Nanobody design against a Flavobacteriales DUF4476 domain-containing protein

Target, the DUF4476 domain-containing protein: MLYKQVSKSMGTKIIKSFFYINIILLTTMSSAQTVDIKVKFIKRYAYCNCIYVNNVRFDEKYLNDKFQISDKSIKEFIELGKITEHDREKIRSFTEKMAGGFYLIESPYYSESGSSNTITSMCLDFYESKELDKFIKKILKK

Starting nanobody, numbered sequentially rather than by an antibody scheme: QVQLVESGGGLVQVGGSLRLSCVVSGSDFSTYIAGWYRQAPGKRREMVADILPFGNIYYAGSVKGRFTISRDNAKKTSYLQMNNVKPEDTGVYYCRLIGYGSYWGQGTQVTVSS

In silico complex, binder last:
């Protein structure tokens, strides 16, 4: 009777311990997945801002370009990343500071149509940069 | 006030080497694109090399493999190493900082002689 009671109490402690450990593991894994998803979409949002700011500065007609207006990828990334207005302003400001001048760089490749650029290529360099990764960490860590 | 001061220009023999320096004051140099541009007499100013804040580098096709751009953010300085120079490299070399707009140095003459 007493031996069975003690044995049952020890088994319950072990099960409780595994249960608490598993809950902690599940919650930390869920938080890590949420941060990874936010990082993913914040980087995509920053890339789109890099493209937008440089194309507008290269030629203001881009503001009313039908392909640009109809593309809702920025809205999608904001929603999927749950990117707040405060964080969007920080990302826009950082992007303009670090990558807002790419439109001024002429391509080294010959173009029969005249002037050329590599804005898409340079915005990918920005997207892949350690500087952007560091900035996003700072935003998310508070 | 942002100021850009080039140095290191002069005479160099065909096939020789020359190093240009651009010292920047009055800005956060590390966040700008640093560039080198050149203008030969009677020609448009053309890009020679640009180095991004992230370290990515772009060269004009005519100098690729011969010229090297680098930057030292601690010294707020960009460099253009010119190797195996050719007569067509003769011109005034300008350093440039690129952000929303750009800043230019006053230029340094490079003359390639045989």
């Amino acid at each position: 009777m007493l031996y069975k009671q003690v044995s049952k109490s020890m088994g319950t402690k072990i099960i409780k311990s595994f249960f608490y450990i598993n809950i902690i593991l599940l919650t930390t894994m869920s938080s890590a997945q949420t941060v990874d998803i936010k990082v993913k979409f914040i980087k995509r949002y920053a890339y789109c801002n890099c493209i937008y700011v440089n194309n507008v500065r290269f030629d203001e007609k881009y503001l009313n370009d039908k392909f640009q207006i109809s593309d809702k990828s920025i809205k999608e990334f904001i929603e999927l990343g749950k990117i707040t207005e405060h964080d969007r302003e920080k990302i826009r400001s950082f992007t303009e500071k670090m990558a807002g001048g790419f439109y001024l760089i002429e391509s080294p490749y010959y173009s029969e149509s005249g002037s050329s650029n590599t804005i898409t290529s340079m915005c990918l360099d920005f997207y892949e940069s350690k500087e952007l990764d560091k900035f996003i960490k700072k935003i998310l860590k508070k | 006030q942002v100021q850009l001061v080039e140095s290191g220009g002069g005479l160099v023999q065909v096939g020789g080497s020359l190093r240009l320096s651009c010292v920047v004051s009055g800005s956060d140099f590390s966040t700008y694109i640093a560039g080198w541009y050149r203008q030969a007499p009677g020609k448009r100013r053309e890009m020679v090399a640009d180095i991004l804040p992230f370290g990515n580098i772009y060269y004009a096709g005519s100098v690729k493999g011969r010229f090297t751009i680098s930057r030292d953010n601690a010294k707020k300085t960009s460099y253009l190493q010119m190797n195996n120079v050719k007569p067509e490299d003769t011109g005034v070399y300008y350093c440039r900082l690129i952000g929303y707009g750009s800043y230019w140095g006053q230029g340094t003459q490079v003359t390639v002689s045989s």

All structures and binding effects described here are computed predictions, not measurements.

1. The first variant is I33->W. In the starting design, which is the template until a variant improves on it, this CDR1 isoleucine rests against target F102 and I105. Carrying I33->W, the predicted complex appears far less stable than the template. The variant finds no reliable pose, probably because the indole is too bulky for the space beside these two hydrophobic residues.

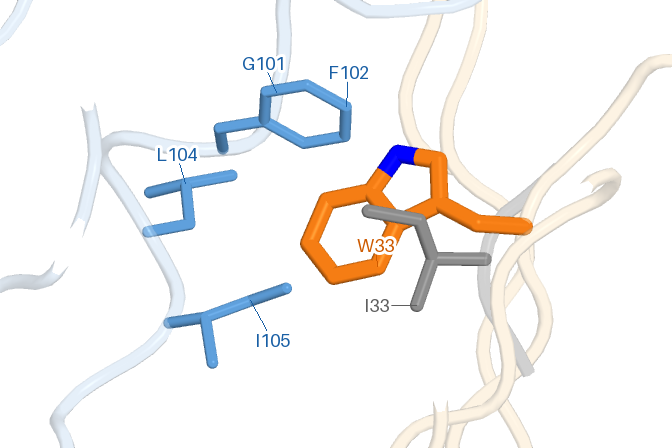
Binder I33->W beside target G101, F102, L104 and I105, with the old side chain in gray, the new one in orange and target residues in blue. These views use one predicted model apiece and draw its polar contacts as dashes; the discussion ignores those that don't recur across predictions.

2. F54->L/Y59->W changes two CDR2 residues. Binder F54 lies among target M98, F102, D125, F126, S129 and E131, while Y59 only grazes target P108. Predicted verdict: a large loss. No dependable pose emerges. Leucine may be too small to cover the broad patch under the phenyl ring, although the tryptophan could share the blame.

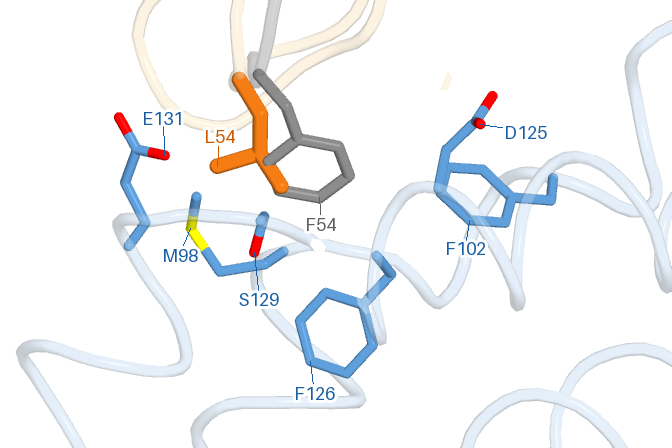
Binder F54->L with target M98, F102, D125, F126, S129 and E131.

3. G99->R/Y100->S alters CDR3, where binder G99 skims target G100, G101 and L104, and binder Y100 leans on target R57. The predicted outcome is a gain in binding, and this variant becomes the template. R99 lies against target K97 and forms a backbone-to-backbone hydrogen bond with target G101, while S100 just brushes target Y103 and L104. In CDR2, L52 now reaches target D125 and Y58 hydrogen-bonds to target S121. The loop may sit more closely against the helical surface, but neither substitution can be credited alone.

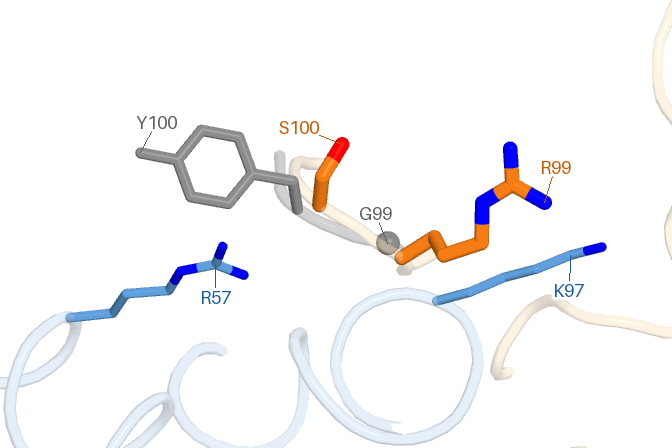
Binder G99->R/Y100->S with target R57 and K97.

4. N56->A shortens a CDR2 residue that touches target D125 and hydrogen-bonds to it. With this substitution, the modelled complex appears less stable than the template. Alanine keeps the contact but cannot make the bond. Binder L52, F54 and Y58 also lose their links to target D125, M98 and S121, respectively, though S100 gains a backbone hydrogen bond to target Y103. The amide probably both satisfies the carboxylate and steadies CDR2.

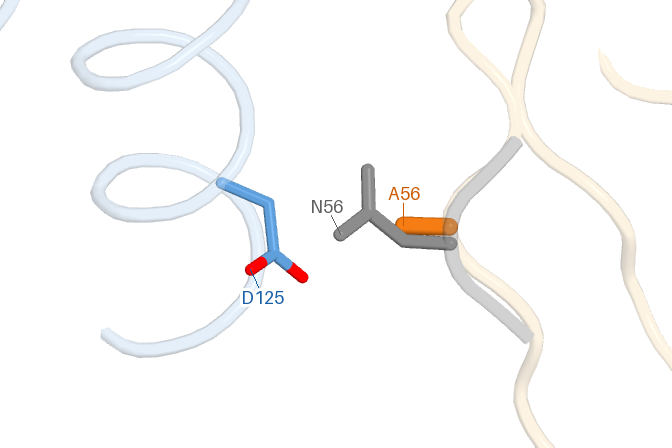
Binder N56->A with target D125.

5. R99->T/G101->L returns to CDR3. Binder R99 touches target K97 and bonds through its backbone to target G101, while the binder's own G101 lightly meets target L104. Computed verdict: a loss. T99 keeps neither interaction, and L101 comes no closer to real packing than the glycine did. Binder M47, P53 and I98 pick up contacts, but the L52–D125 and Y58–S121 links to the target disappear. A short, branched residue may suit position 99 poorly, though the leucine's effect cannot be separated.

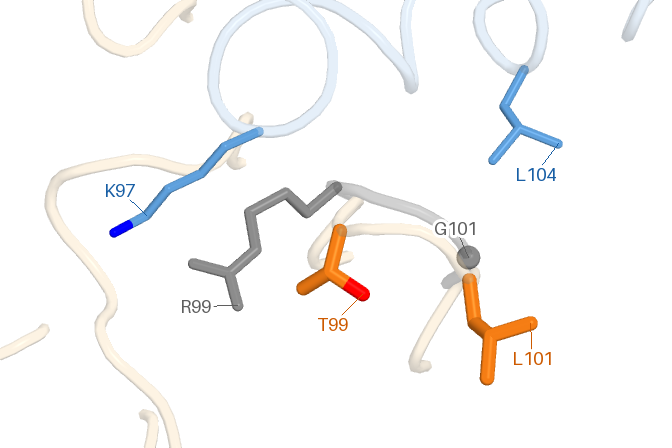
Binder R99->T/G101->L with target K97 and L104.

6. Y58->I/S100->M changes one residue each in CDR2 and CDR3. Binder Y58 hydrogen-bonds to target S121 and D125 and rests on M122, while S100 has only glancing contact with target Y103 and L104. The expected outcome is a loss of binding. I58 touches target M122 and P108 but makes neither hydrogen bond, and binder L52 slips off D125. M100 adds a backbone hydrogen bond to target Y103. Removal of the tyrosine hydroxyl from its polar partners is the likeliest cost.

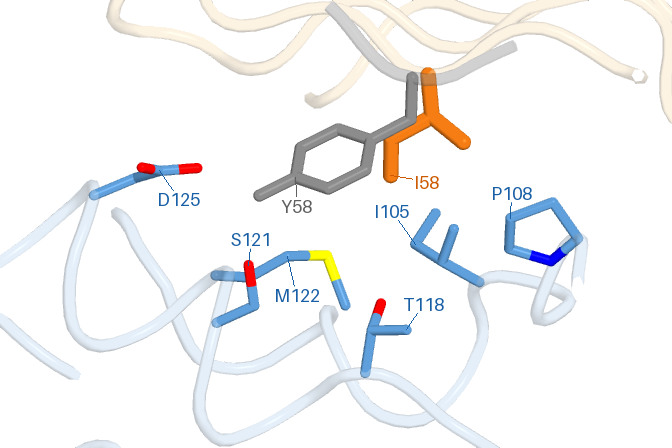
Binder Y58->I with target I105, P108, T118, S121, M122 and D125.

7. I33->N puts a small polar residue where the binder's isoleucine meets target F102 and I105. Carrying it, the predicted complex appears far less stable than the template. N33 holds on to I105 but not F102, and binder L52 no longer reaches target D125. In this template, which has D50 nearby on the same target I105, the amide seems to give up hydrophobic contact without earning a hydrogen bond.

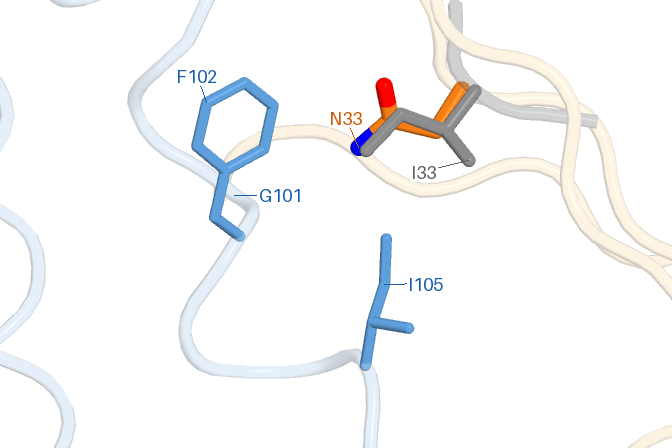
Binder I33->N with target G101, F102 and I105.

8. R96->I/I98->F replaces two CDR3 residues. Binder R96 hydrogen-bonds to the backbone of target L104, and I98 fits against target G101 and L104. Predicted verdict: a heavy loss. The variant has no convincing placement on the target. Isoleucine cannot supply the arginine's bond, and phenylalanine may crowd a surface where the target backbone lies close, so either could be responsible.

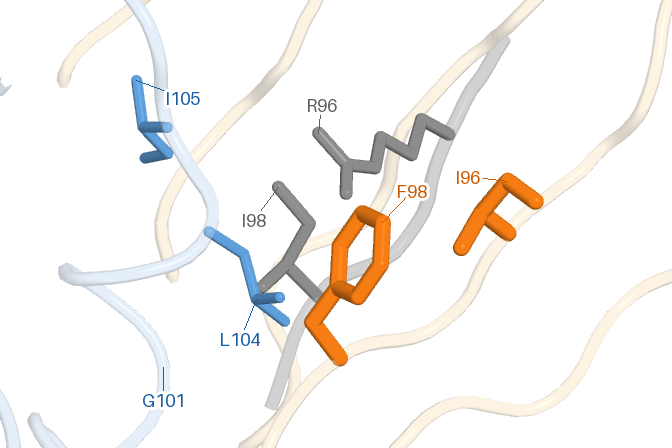
Binder R96->I/I98->F with target G101, L104 and I105.

9. Y58->I/R99->H removes the binder tyrosine that engages target S121, M122 and D125, along with the arginine at target K97 and G101. The computed outcome is a large loss of binding. H99 preserves both of the arginine's interactions and adds a hydrogen bond to the K97 backbone. As in variant 6, I58 touches P108 and M122 without hydrogen bonds, and binder L52 leaves D125. This again points to position 58, but the contacts do not explain why the loss is larger here.

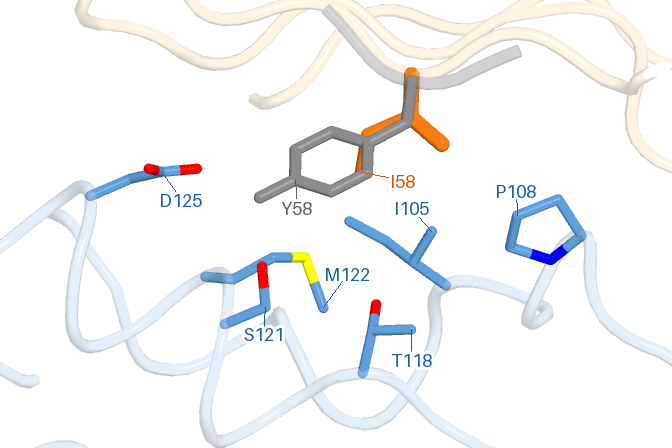
Binder Y58->I with target I105, P108, T118, S121, M122 and D125.

10. D50->V swaps a CDR2 aspartate that sits against target I105 for a side chain of similar size. With D50->V, the modelled complex appears more stable, and the variant becomes the template. V50 keeps the contact, and binder I98 now reaches I105 too. Covering a carboxylate with a hydrophobic side chain costs it water and offers no partner in return, a penalty that valine probably avoids.

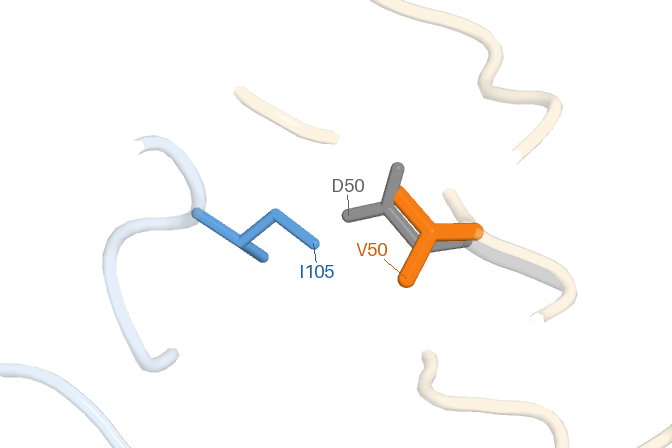
Binder D50->V with target I105.

11. F54->Q/G101->N makes two binder positions polar. F54 in this template contacts target M98, F102, F126, S129 and E131, while binder G101 hardly reaches target L104. Predicted verdict: a large loss. No trustworthy pose is found. Glutamine is probably a poor stand-in for a ring among methionine and phenylalanines, though the asparagine may contribute.

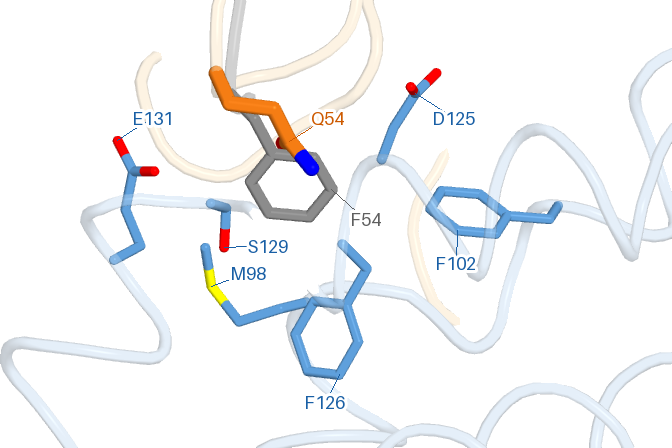
Binder F54->Q with target M98, F102, D125, F126, S129 and E131.

12. A34->V/N56->V pairs a CDR1 alanine that has no lasting target contact with the asparagine bonded to target D125. The predicted outcome is weaker binding. V34 stays clear of the target, and V56 touches D125 without a hydrogen bond. Binder L52 loses target M122 and D125, and F54 loses M98. A new salt bridge from binder R96 to target E106 and a backbone bond from S100 to target Y103 do not compensate. The resemblance to variant 4 suggests that the missing amide matters.

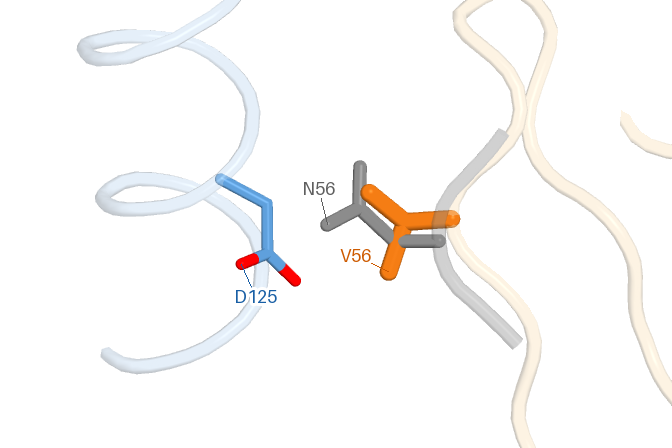
Binder N56->V with target D125.

13. T31->R/F54->L changes the CDR1 threonine lying on target K97 and M98, together with the phenylalanine in the adjoining M98, F102 and F126 patch. Carrying both, the computed complex appears far less stable than the template. Its pose is unresolved. Arginine could be repelled by K97, but F54->L is shared with variant 2, and all three variants lacking the ring lose their pose.

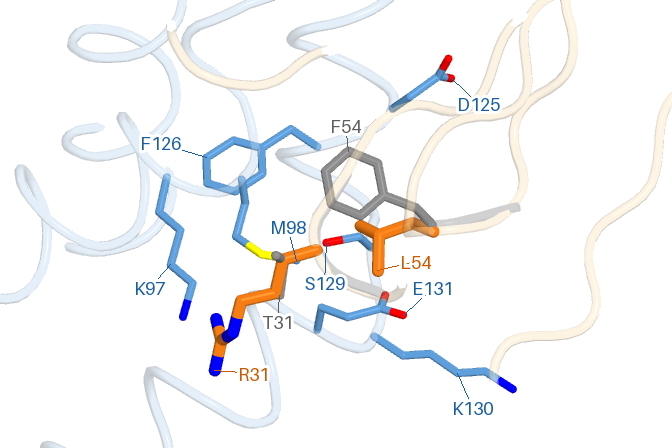
Binder T31->R/F54->L, overlaid on the template's pose, with target K97, M98, D125, F126, S129, K130 and E131.

14. Y59->D/G101->D places acids at two binder positions that only brush the target, at P108 and L104 respectively. Predicted verdict: neutral, and the template stays. D59 still grazes P108, and D101 has no steady contact. Binder R96 and R99 lose their bonds to the target backbone, while R99 moves away from the like charge of target K97. These shifts may cancel, and both acids probably remain exposed to water.

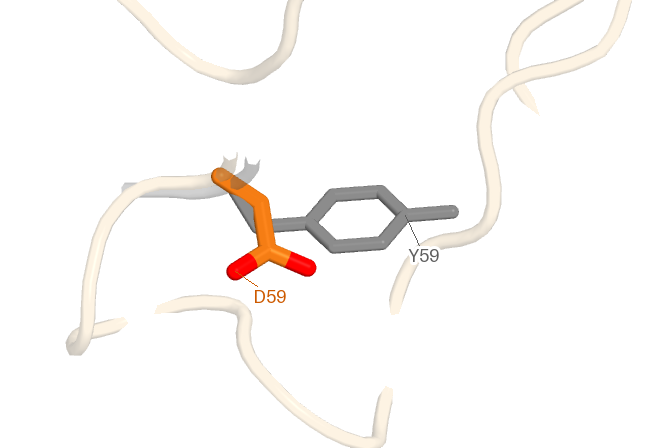
Binder Y59->D, with no target residue near enough to be drawn.

15. I33->N/I57->P combines a change at the binder residue on target F102 and I105 with one at a CDR2 residue that makes no steady contact. The predicted outcome is a gain in binding, making this variant the template. N33 now touches both F102 and I105, while P57 stays off the target. Binder framework residues Y37 and M47 meet target E106, Y37 with a hydrogen bond. Binder R96 gives up its bond to target L104, I98 leaves target G101, and R99's charge moves away from target K97. The contrast with variant 7 shows that N33 depends on context. Proline may stiffen CDR2, or V50 may make the amide easier to accommodate, but no variant separates these possibilities.

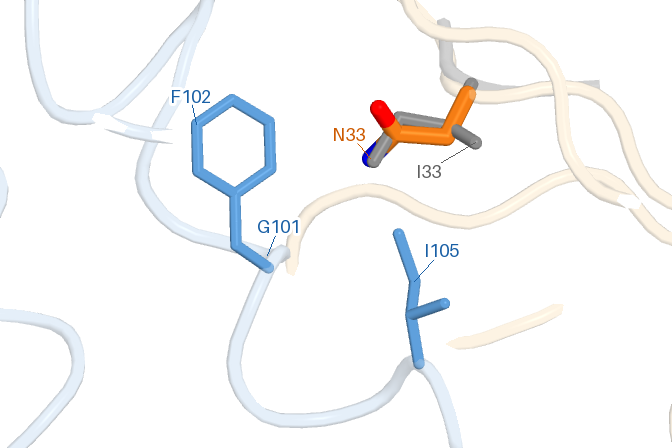
Binder I33->N with target G101, F102 and I105.

16. V50->E/R99->D introduces acids in place of the binder valine on target I105 and the arginine at target K97 and G101. With this pair, the predicted complex appears far less stable than the template. It has no reliable pose. A charge back against I105 is a plausible cause, in keeping with variant 10. Any attraction between D99 and K97 fails to rescue the pair, and the aspartate may itself be harmful.

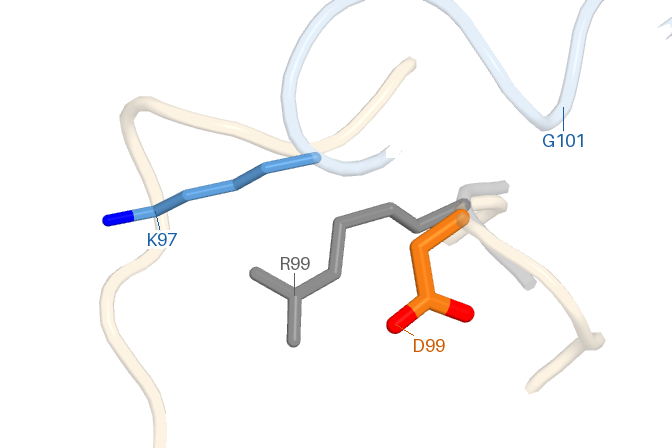
Binder R99->D with target K97 and G101.

The best design is variant 15, which carries I33->N/D50->V/I57->P/G99->R/Y100->S. It has a confidently modelled interface and is predicted to bind far better than the starting nanobody.

Final sequence: QVQLVESGGGLVQVGGSLRLSCVVSGSDFSTYNAGWYRQAPGKRREMVAVILPFGNPYYAGSVKGRFTISRDNAKKTSYLQMNNVKPEDTGVYYCRLIRSGSYWGQGTQVTVSS

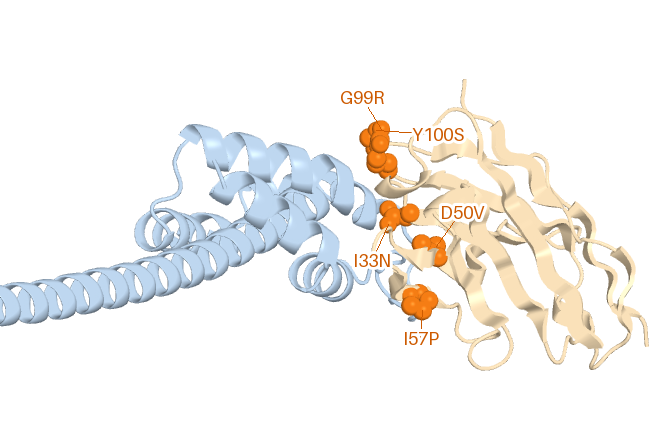
The final complex, with the target in pale blue, the binder in pale orange and side chains that differ from the start as orange spheres.

The predictions favor a binder whose CDR2 covers the target's hydrophobic helical surface and hydrogen-bonds to its polar edge. That means phenylalanine at 54 against target M98, F102 and F126, although every replacement there comes with a second substitution, and leucine at 52 beside target F102 and M122. Target D125 and S121 call for hydrogen-bonding side chains, supplied by binder N56 and Y58. Target I105 suits a small hydrophobic residue at 50 and a modestly sized one at 33, with asparagine favored only in the design that also has V50 and P57.

In CDR3, the predictions favor R99 with S100, and I98 resting on target L104. Binder T31 adds contact with target K97 and M98. Target E106 offers a further anchor, met in the final design by Y37, M47 and a salt bridge from R96. Binder positions 59 and 101 tolerate aspartate with no predicted benefit. The changes to avoid are tryptophan at 33, an acid at 50, loss of the ring at 54, and aliphatic side chains at 56 or 58.